Design review: a minibinder for a Desulfovibrio vulgaris AraC effector-binding domain

This site poses a problem of mixed chemistry: a binder must cover greasy side chains on loops and strands while accommodating the backbone polar groups and charges among them. The target is an AraC effector-binding domain-containing protein from Desulfovibrio vulgaris, and the binder is a helical miniprotein of 85 residues. Every structure and outcome here reflects a computational prediction of the interface, with nothing measured at the bench.

Target sequence: MNVRIEDMPDLRVACIHAPGPYATAAPQAWQELSAWMGHNQMLTFETLFVGVLGDTPCGLASESTGYDAGVSVPQHIEADGYVSVRIIAGGPCATIVHKGPHKTLAEVWASLYWEWLPASGRITREAPCVEVYLNAPDSTPDHELLTRLHLPLSPI

Starting binder: MSRREREEEIERLFKGGSFESQLKLYWIVASYKATIDEIEENPGGGEAERLKRAKLEQFEREYGEKKPELVEIIKDYRRKKRENQ

Folding the sequences together gives this model.
Amino acid sequence: MNVRIEDMPDLRVACIHAPGPYATAAPQAWQELSAWMGHNQMLTFETLFVGVLGDTPCGLASESTGYDAGVSVPQHIEADGYVSVRIIAGGPCATIVHKGPHKTLAEVWASLYWEWLPASGRITREAPCVEVYLNAPDSTPDHELLTRLHLPLSPI
Amino acid sequence: MSRREREEEIERLFKGGSFESQLKLYWIVASYKATIDEIEENPGGGEAERLKRAKLEQFEREYGEKKPELVEIIKDYRRKKRENQ
């Protein structure tokens, strides 16, 4: 497991939540968020497409709590009847890039949280875990998908 | 080119396009940024690296005349990535 400790900047994220397990929640949330994006002219080459995992890492959370789809947005974009806007506090993170199907991400999160974290001597801070999607979901074969995981750590 | 001039050029690249068009361009650029990351974070040569470099060269050939702004974004990203290594 090739883990780097890197600072994540504060992220201002427009989010949509969908309930249920990942396989049904994620497509629903992304469909709704994509429709919103089409009406709001926010896309830049610096935009981050993210999954926001609750206050606990995937290895601790229930698999049935739903999914938060998110995109980073500039300051002038505000919450409306469709999206909420969150500030995800930045700081040091255990960071890894995973290559493979999104359905394998839960195992990577579990390995990062239950194996890497105890061996590292570090502890987490109270912030959501974040997945950043790095290549095209619709045109990339599943085994070539790249996802960057950010596990928030307390500063030393 | 100043940071402000670069930001204006990026905005012009998206101007007038449908959201679907804009999103396609976004993911094309993101895919090549990810390829650069893999090369620069795992230097060492070999067949896999050669194929990734060939992909970058193909991108420059494909877009160099039609959308030189995209090629400049990728070259700038690659330069910054090398400077931070």

At the start, binder I10, L13, F14, L25, Y26, V29, L70 and I73 surround target F45. Along the binder's second helix, F19, L23 and W27 cover neighbouring surface, while K33, E38 and E41 pair with target E46, K99 and R4. Each trial changes the running best and is compared with it.

Trial 1. E38->H, in the second helix, is predicted to be neutral. Histidine lies against target K99 and L146 but loses glutamate's salt bridge to K99, which suggests that this charge pair is dispensable here. The starting design remains the running best.

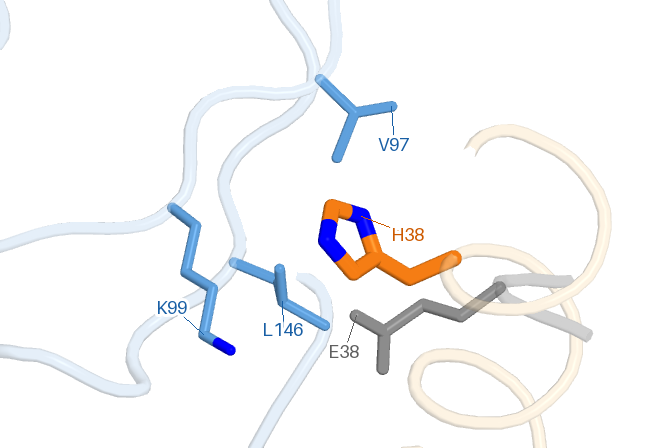
E38->H near target V97, K99 and L146, with the old side chain gray, the new one orange and target residues blue. Here and below, any dashes link polar atoms that lie close in one sampled model; the description keeps to bonds found in a majority of the models.

Trial 2. L13->D, Y26->W and K33->A together are predicted to be severely damaging, and are dropped. The variant has no reliable placement on the target. Previously, binder L13 covered target F45, Y26 hydrogen-bonded to the target T47 backbone, and K33 engaged the target F45 backbone and E46. A charge beside an aromatic ring, a bulkier ring at 26 and the lost lysine could each contribute.

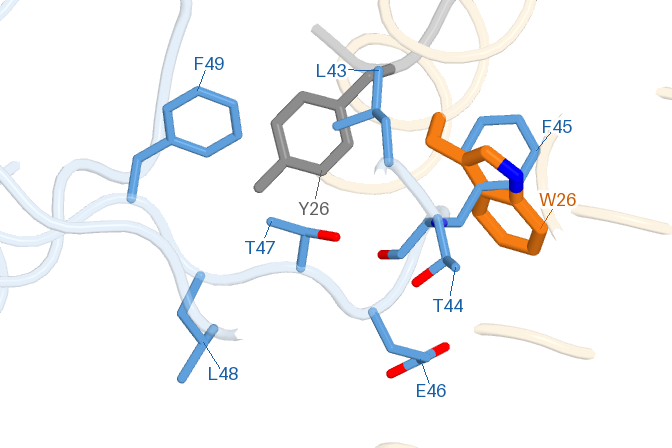
Y26->W overlaid on the earlier design's pose, with target residues L43 through F49.

Trial 3. P43->F, in a binder loop, is predicted to be advantageous and gives a new running best. Neither residue keeps steady contact with the target. Elsewhere, binder S31, A34 and E38 gain packing against target N135, L134 and K99, while K33 loses its backbone hydrogen bond and L70 leaves target F45. The benefit is presumably indirect, perhaps because replacing a rigid proline lets the helices settle differently.

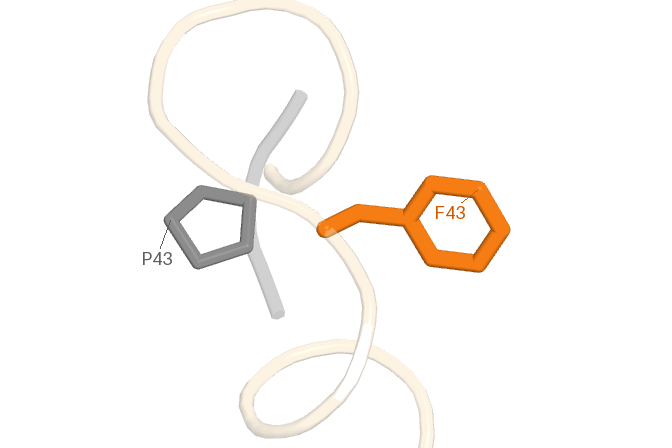
P43->F, with no target residue near enough to be drawn.

Trial 4. The pair E9->L and E38->D is predicted to be advantageous, and both changes are carried forward. Position 9, in the first helix, makes no lasting target contact either way. The shorter acid at 38 retains the salt bridge to target K99 and the packing on L146, and binder L13 picks up contact with target F45. These small differences do not reveal which change helps.

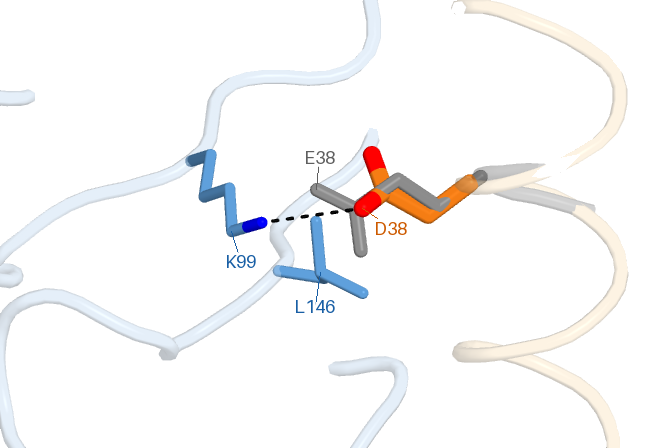
E38->D beside target K99 and L146.

Trial 5. L13->V, D38->K and E41->R are predicted to be tolerated, with no net gain, so the running best stands. Valine still covers target F45. Binder K38 gives up target K99 and L146 for V97. Binder R41 trades the salt bridge with target R4 for one with E6 and hydrogen-bonds to target N2, R4 and T95, but lies near the like charges of R4 and R148. The new partners may offset the losses and repulsion.

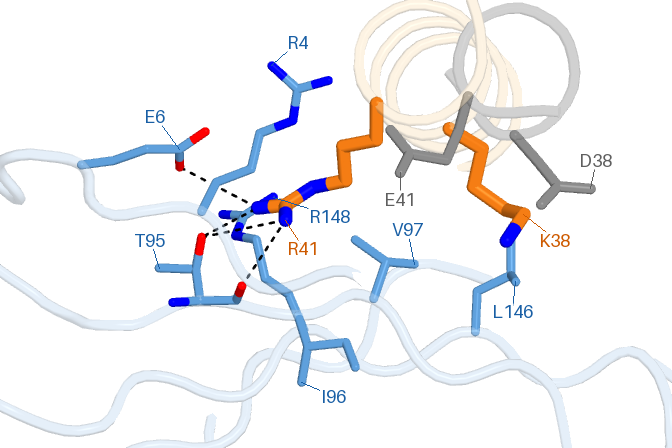
E41->R and D38->K among target R4, E6, T95, V97, L146 and R148.

Trial 6. Combining F14->Y, L25->Q and Y26->V is predicted to be heavily damaging, and none is kept. Binder Y14 loses the contact phenylalanine had with target F45, while position 25 only grazes that ring before and after. Valine at 26 still touches target L43, F45 and F49 but loses T47, backbone hydrogen bond included. Thinner aromatic cover is a plausible cause, though the changes cannot be separated.

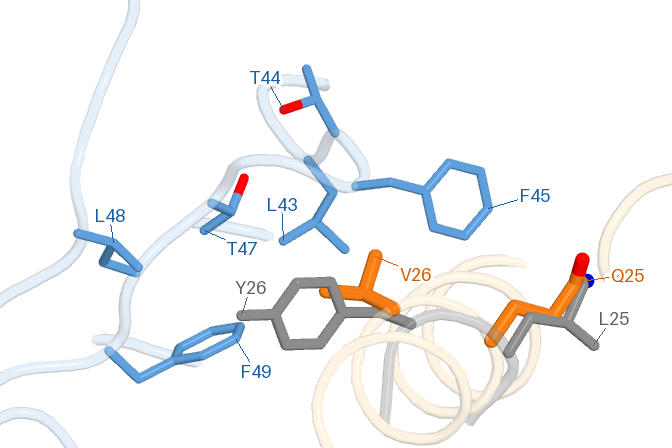
Y26->V and L25->Q facing target L43, F45, T47 and F49.

Trial 7. E8->R, G17->M and D38->E are predicted to be advantageous as a set, which becomes the running best. Position 8 in the first helix and position 17 in the following loop have no steady target contacts before or after. The restored E38 meets target K99 and L146 just as aspartate did. Binder F19 gains packing on target L43, possibly through an altered loop, but no single change can be credited.

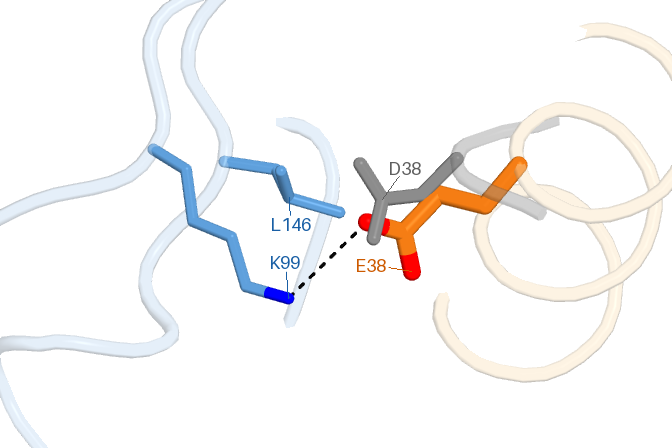
D38->E next to target K99 and L146.

Trial 8. For Q22->N with L25->E, the predicted effect is severely damaging, and the pair is discarded. Old and new side chains alike merely brush the target, position 22 at L43 and position 25 at F45, so direct contacts explain little. Elsewhere, binder I10 loses target T44 and binder W27 loses target Y133. A carboxylate replacing leucine at the rim of a hydrophobic cluster, or asparagine's poorer fit to a helix, may disturb the binder's own packing.

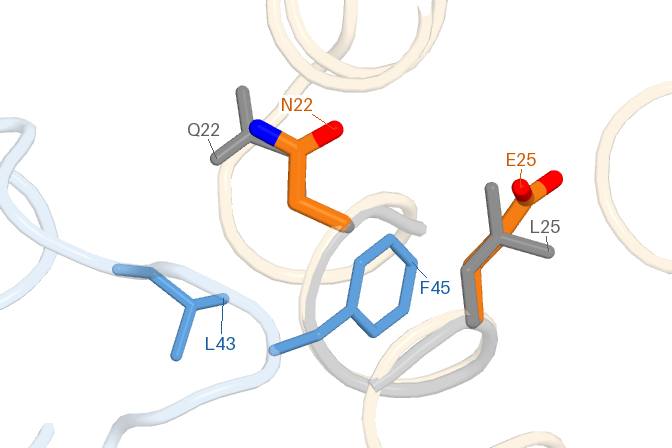
Q22->N and L25->E near target L43 and F45.

Trial 9. I10->Q, Y26->F and A34->K are predicted to be damaging, leaving the running best in place. Binder Q10 keeps target T44 and F45 and adds a hydrogen bond to the L43 backbone. Binder F26 preserves the ring packing but lacks the hydroxyl to bond with target T47. Binder K34 moves from target L134 to L146, while binder E38 loses both L146 and its salt bridge. The missing hydroxyl and crowding by lysine are both possible causes.

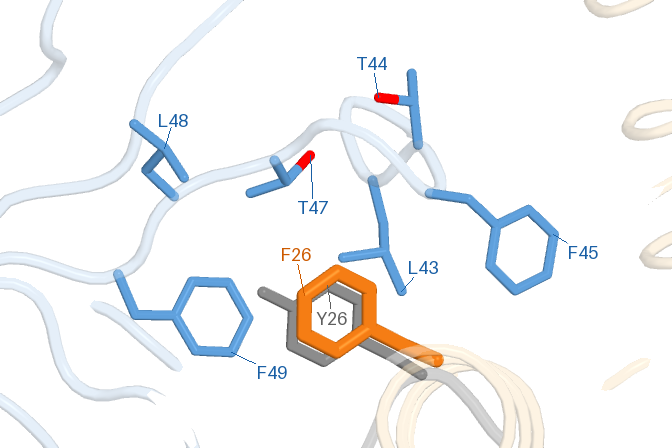
Y26->F against target L43, T44, F45, T47 and F49.

Trial 10. Together, L13->N, F14->Y and L70->M are predicted to be damaging and are not retained. Binder N13 lets go of target F45, Y14 keeps F45 but loses target L43, and M70, in the fourth helix, only skims the ring that leucine packed against. The likely cost is a looser, more polar enclosure for target F45.

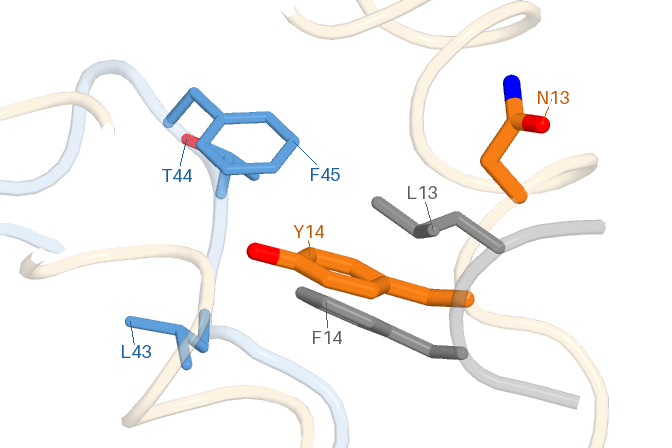
F14->Y and L13->N around target L43, T44 and F45.

Trial 11. V29->S plus S31->F is predicted to be strongly damaging, and both are set aside. Binder S29 still touches target F45, though with less nonpolar surface, and F31 finds no steady partner where serine lightly met target L134, N135 and A136. The pose shifts: binder W27 and T35 gain target L134, while binder L13 and K33 lose their hold on target F45. Either a weakened pocket or the added bulk could displace the helix.

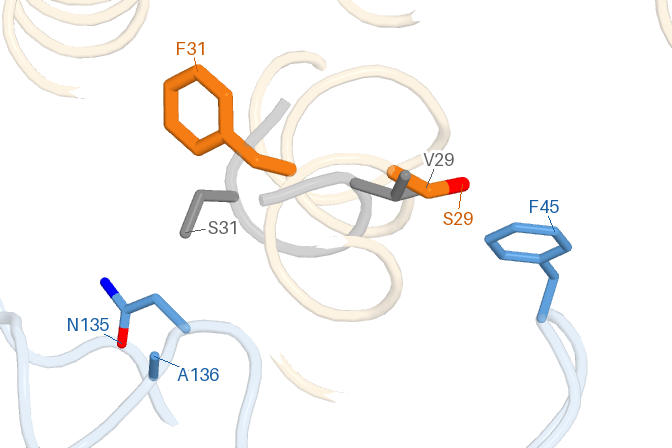
V29->S and S31->F with target F45, N135 and A136.

Trial 12. The changes L23->Y and W27->Y are predicted to be severely damaging, so the running best is unchanged. Binder Y23 keeps target F49 but loses L43. Binder Y27 retains target F49 and N135 through P137, exchanging tryptophan's packing on Y133 for a hydrogen bond to its backbone. That bond apparently cannot repay the lost nonpolar contact at one or both positions.

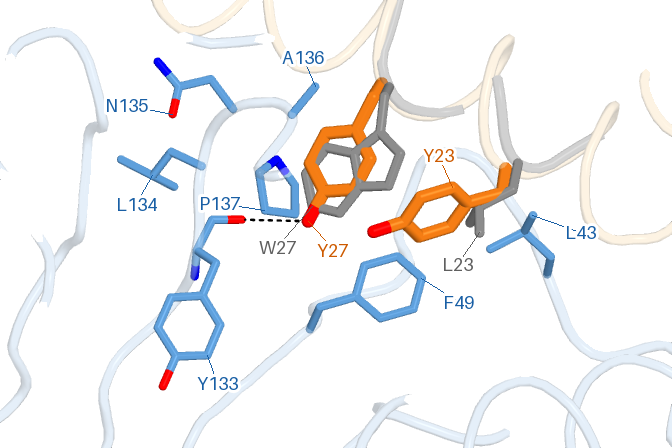
W27->Y and L23->Y beside target L43, F49 and Y133 through P137.

Trial 13. L13->I and I73->M are predicted to be tolerated, without an advantage, and are not adopted. Both positions, in the first and fourth helices, continue to pack on target F45. These walls of the pocket seem to accept different shapes when the side chains stay hydrophobic.

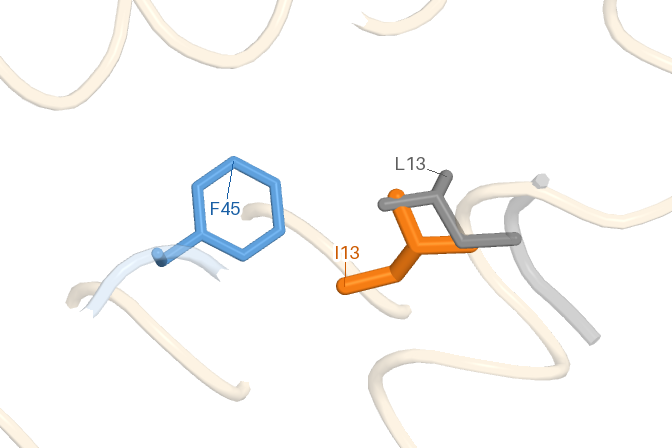
L13->I against target F45.

Trial 14. With F19->L and E41->A, the predicted outcome is neutral and the running best stays. Binder L19 still covers target M37 and G38, though no longer L43. Alanine gives up glutamate's hydrogen bond to target N2 and salt bridge to R4. These peripheral polar contacts probably add little, as exposed pairs must compete with water.

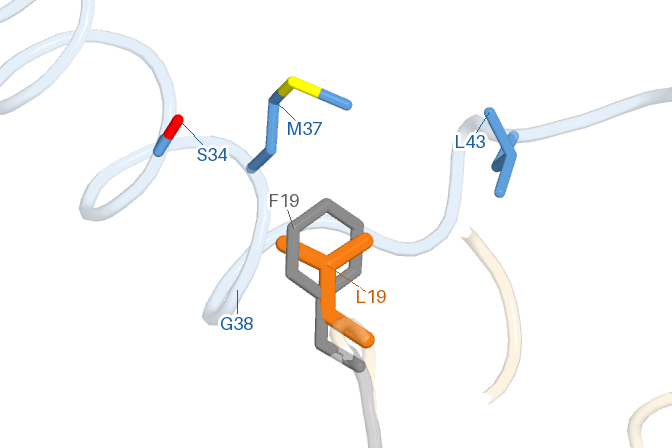
F19->L near target S34, M37, G38 and L43.

Trial 15. K33->H and E38->Y are predicted to be damaging, and neither is carried forward. Binder H33 loses lysine's hydrogen bond to the target F45 backbone. Binder Y38 packs on target V97, K99 and L146 without a salt bridge, and binder I10 and L13 both lose target F45. Since earlier variants tolerate losing that bridge, the change at 33 or tyrosine's bulk is a likelier cause.

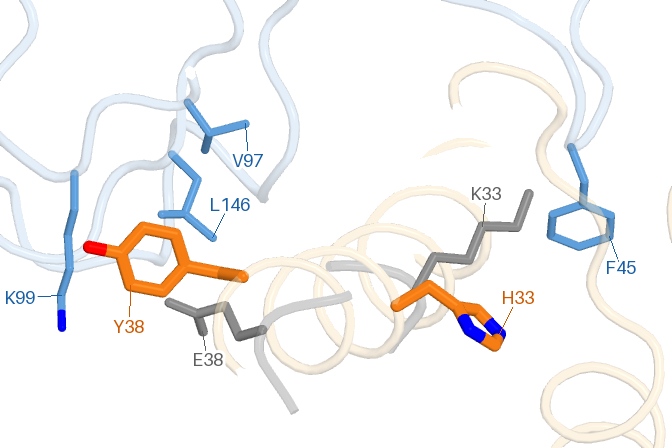
E38->Y and K33->H with target F45, V97, K99 and L146.

Trial 16. F14->Y, F19->Y and Y26->D are predicted to be severely damaging and are rejected. No dependable pose emerges. All three original rings touched target L43, with binder F14 and Y26 also covering target F45, and binder F19 covering target M37 and G38. Two added hydroxyls and a short acid probably make this face too polar for the patch.

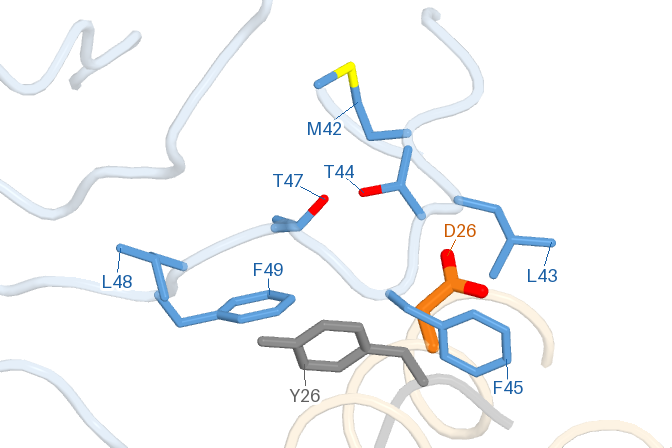
Y26->D with target residues M42 through F45 and T47 through F49.

The overall best is the design from trial 7, carrying E8->R, E9->L, G17->M and P43->F, with position 38 back at glutamate. It is predicted to be greatly advantageous over the start, with a confidently modelled interface, although none of the four new side chains steadily touches the target.

Final binder: MSRRERERLIERLFKGMSFESQLKLYWIVASYKATIDEIEENFGGGEAERLKRAKLEQFEREYGEKKPELVEIIKDYRRKKRENQ

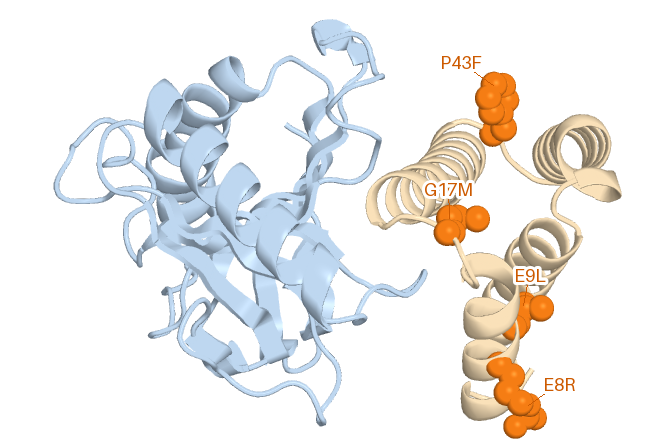
The final complex, with the target pale blue, the binder pale orange and side chains that differ from the start as orange spheres.

The predictions favor a hydrophobic enclosure for target F45, built from binder I10, L13, F14, Y26, V29, L70 and I73, with some latitude among nonpolar side chains at 13 and 73. They favor tyrosine at binder 26, whose ring spans target L43, F45 and F49 while it hydrogen-bonds to the T47 backbone. Binder L23 and W27 extend the cover across target F49 and toward Y133 through P137, and K33 supplies a bond to the F45 backbone. Binder 19 accepts phenylalanine or leucine, and the acids at 38 and 41 appear negotiable. The predictions disfavor polar replacements in or beside the F45 pocket, tyrosine at 14, 23 or 27, any tested substitute for Y26, and bulk at 31 or 34. Each of those warnings comes from combined changes, so it marks a risk without isolating a cause.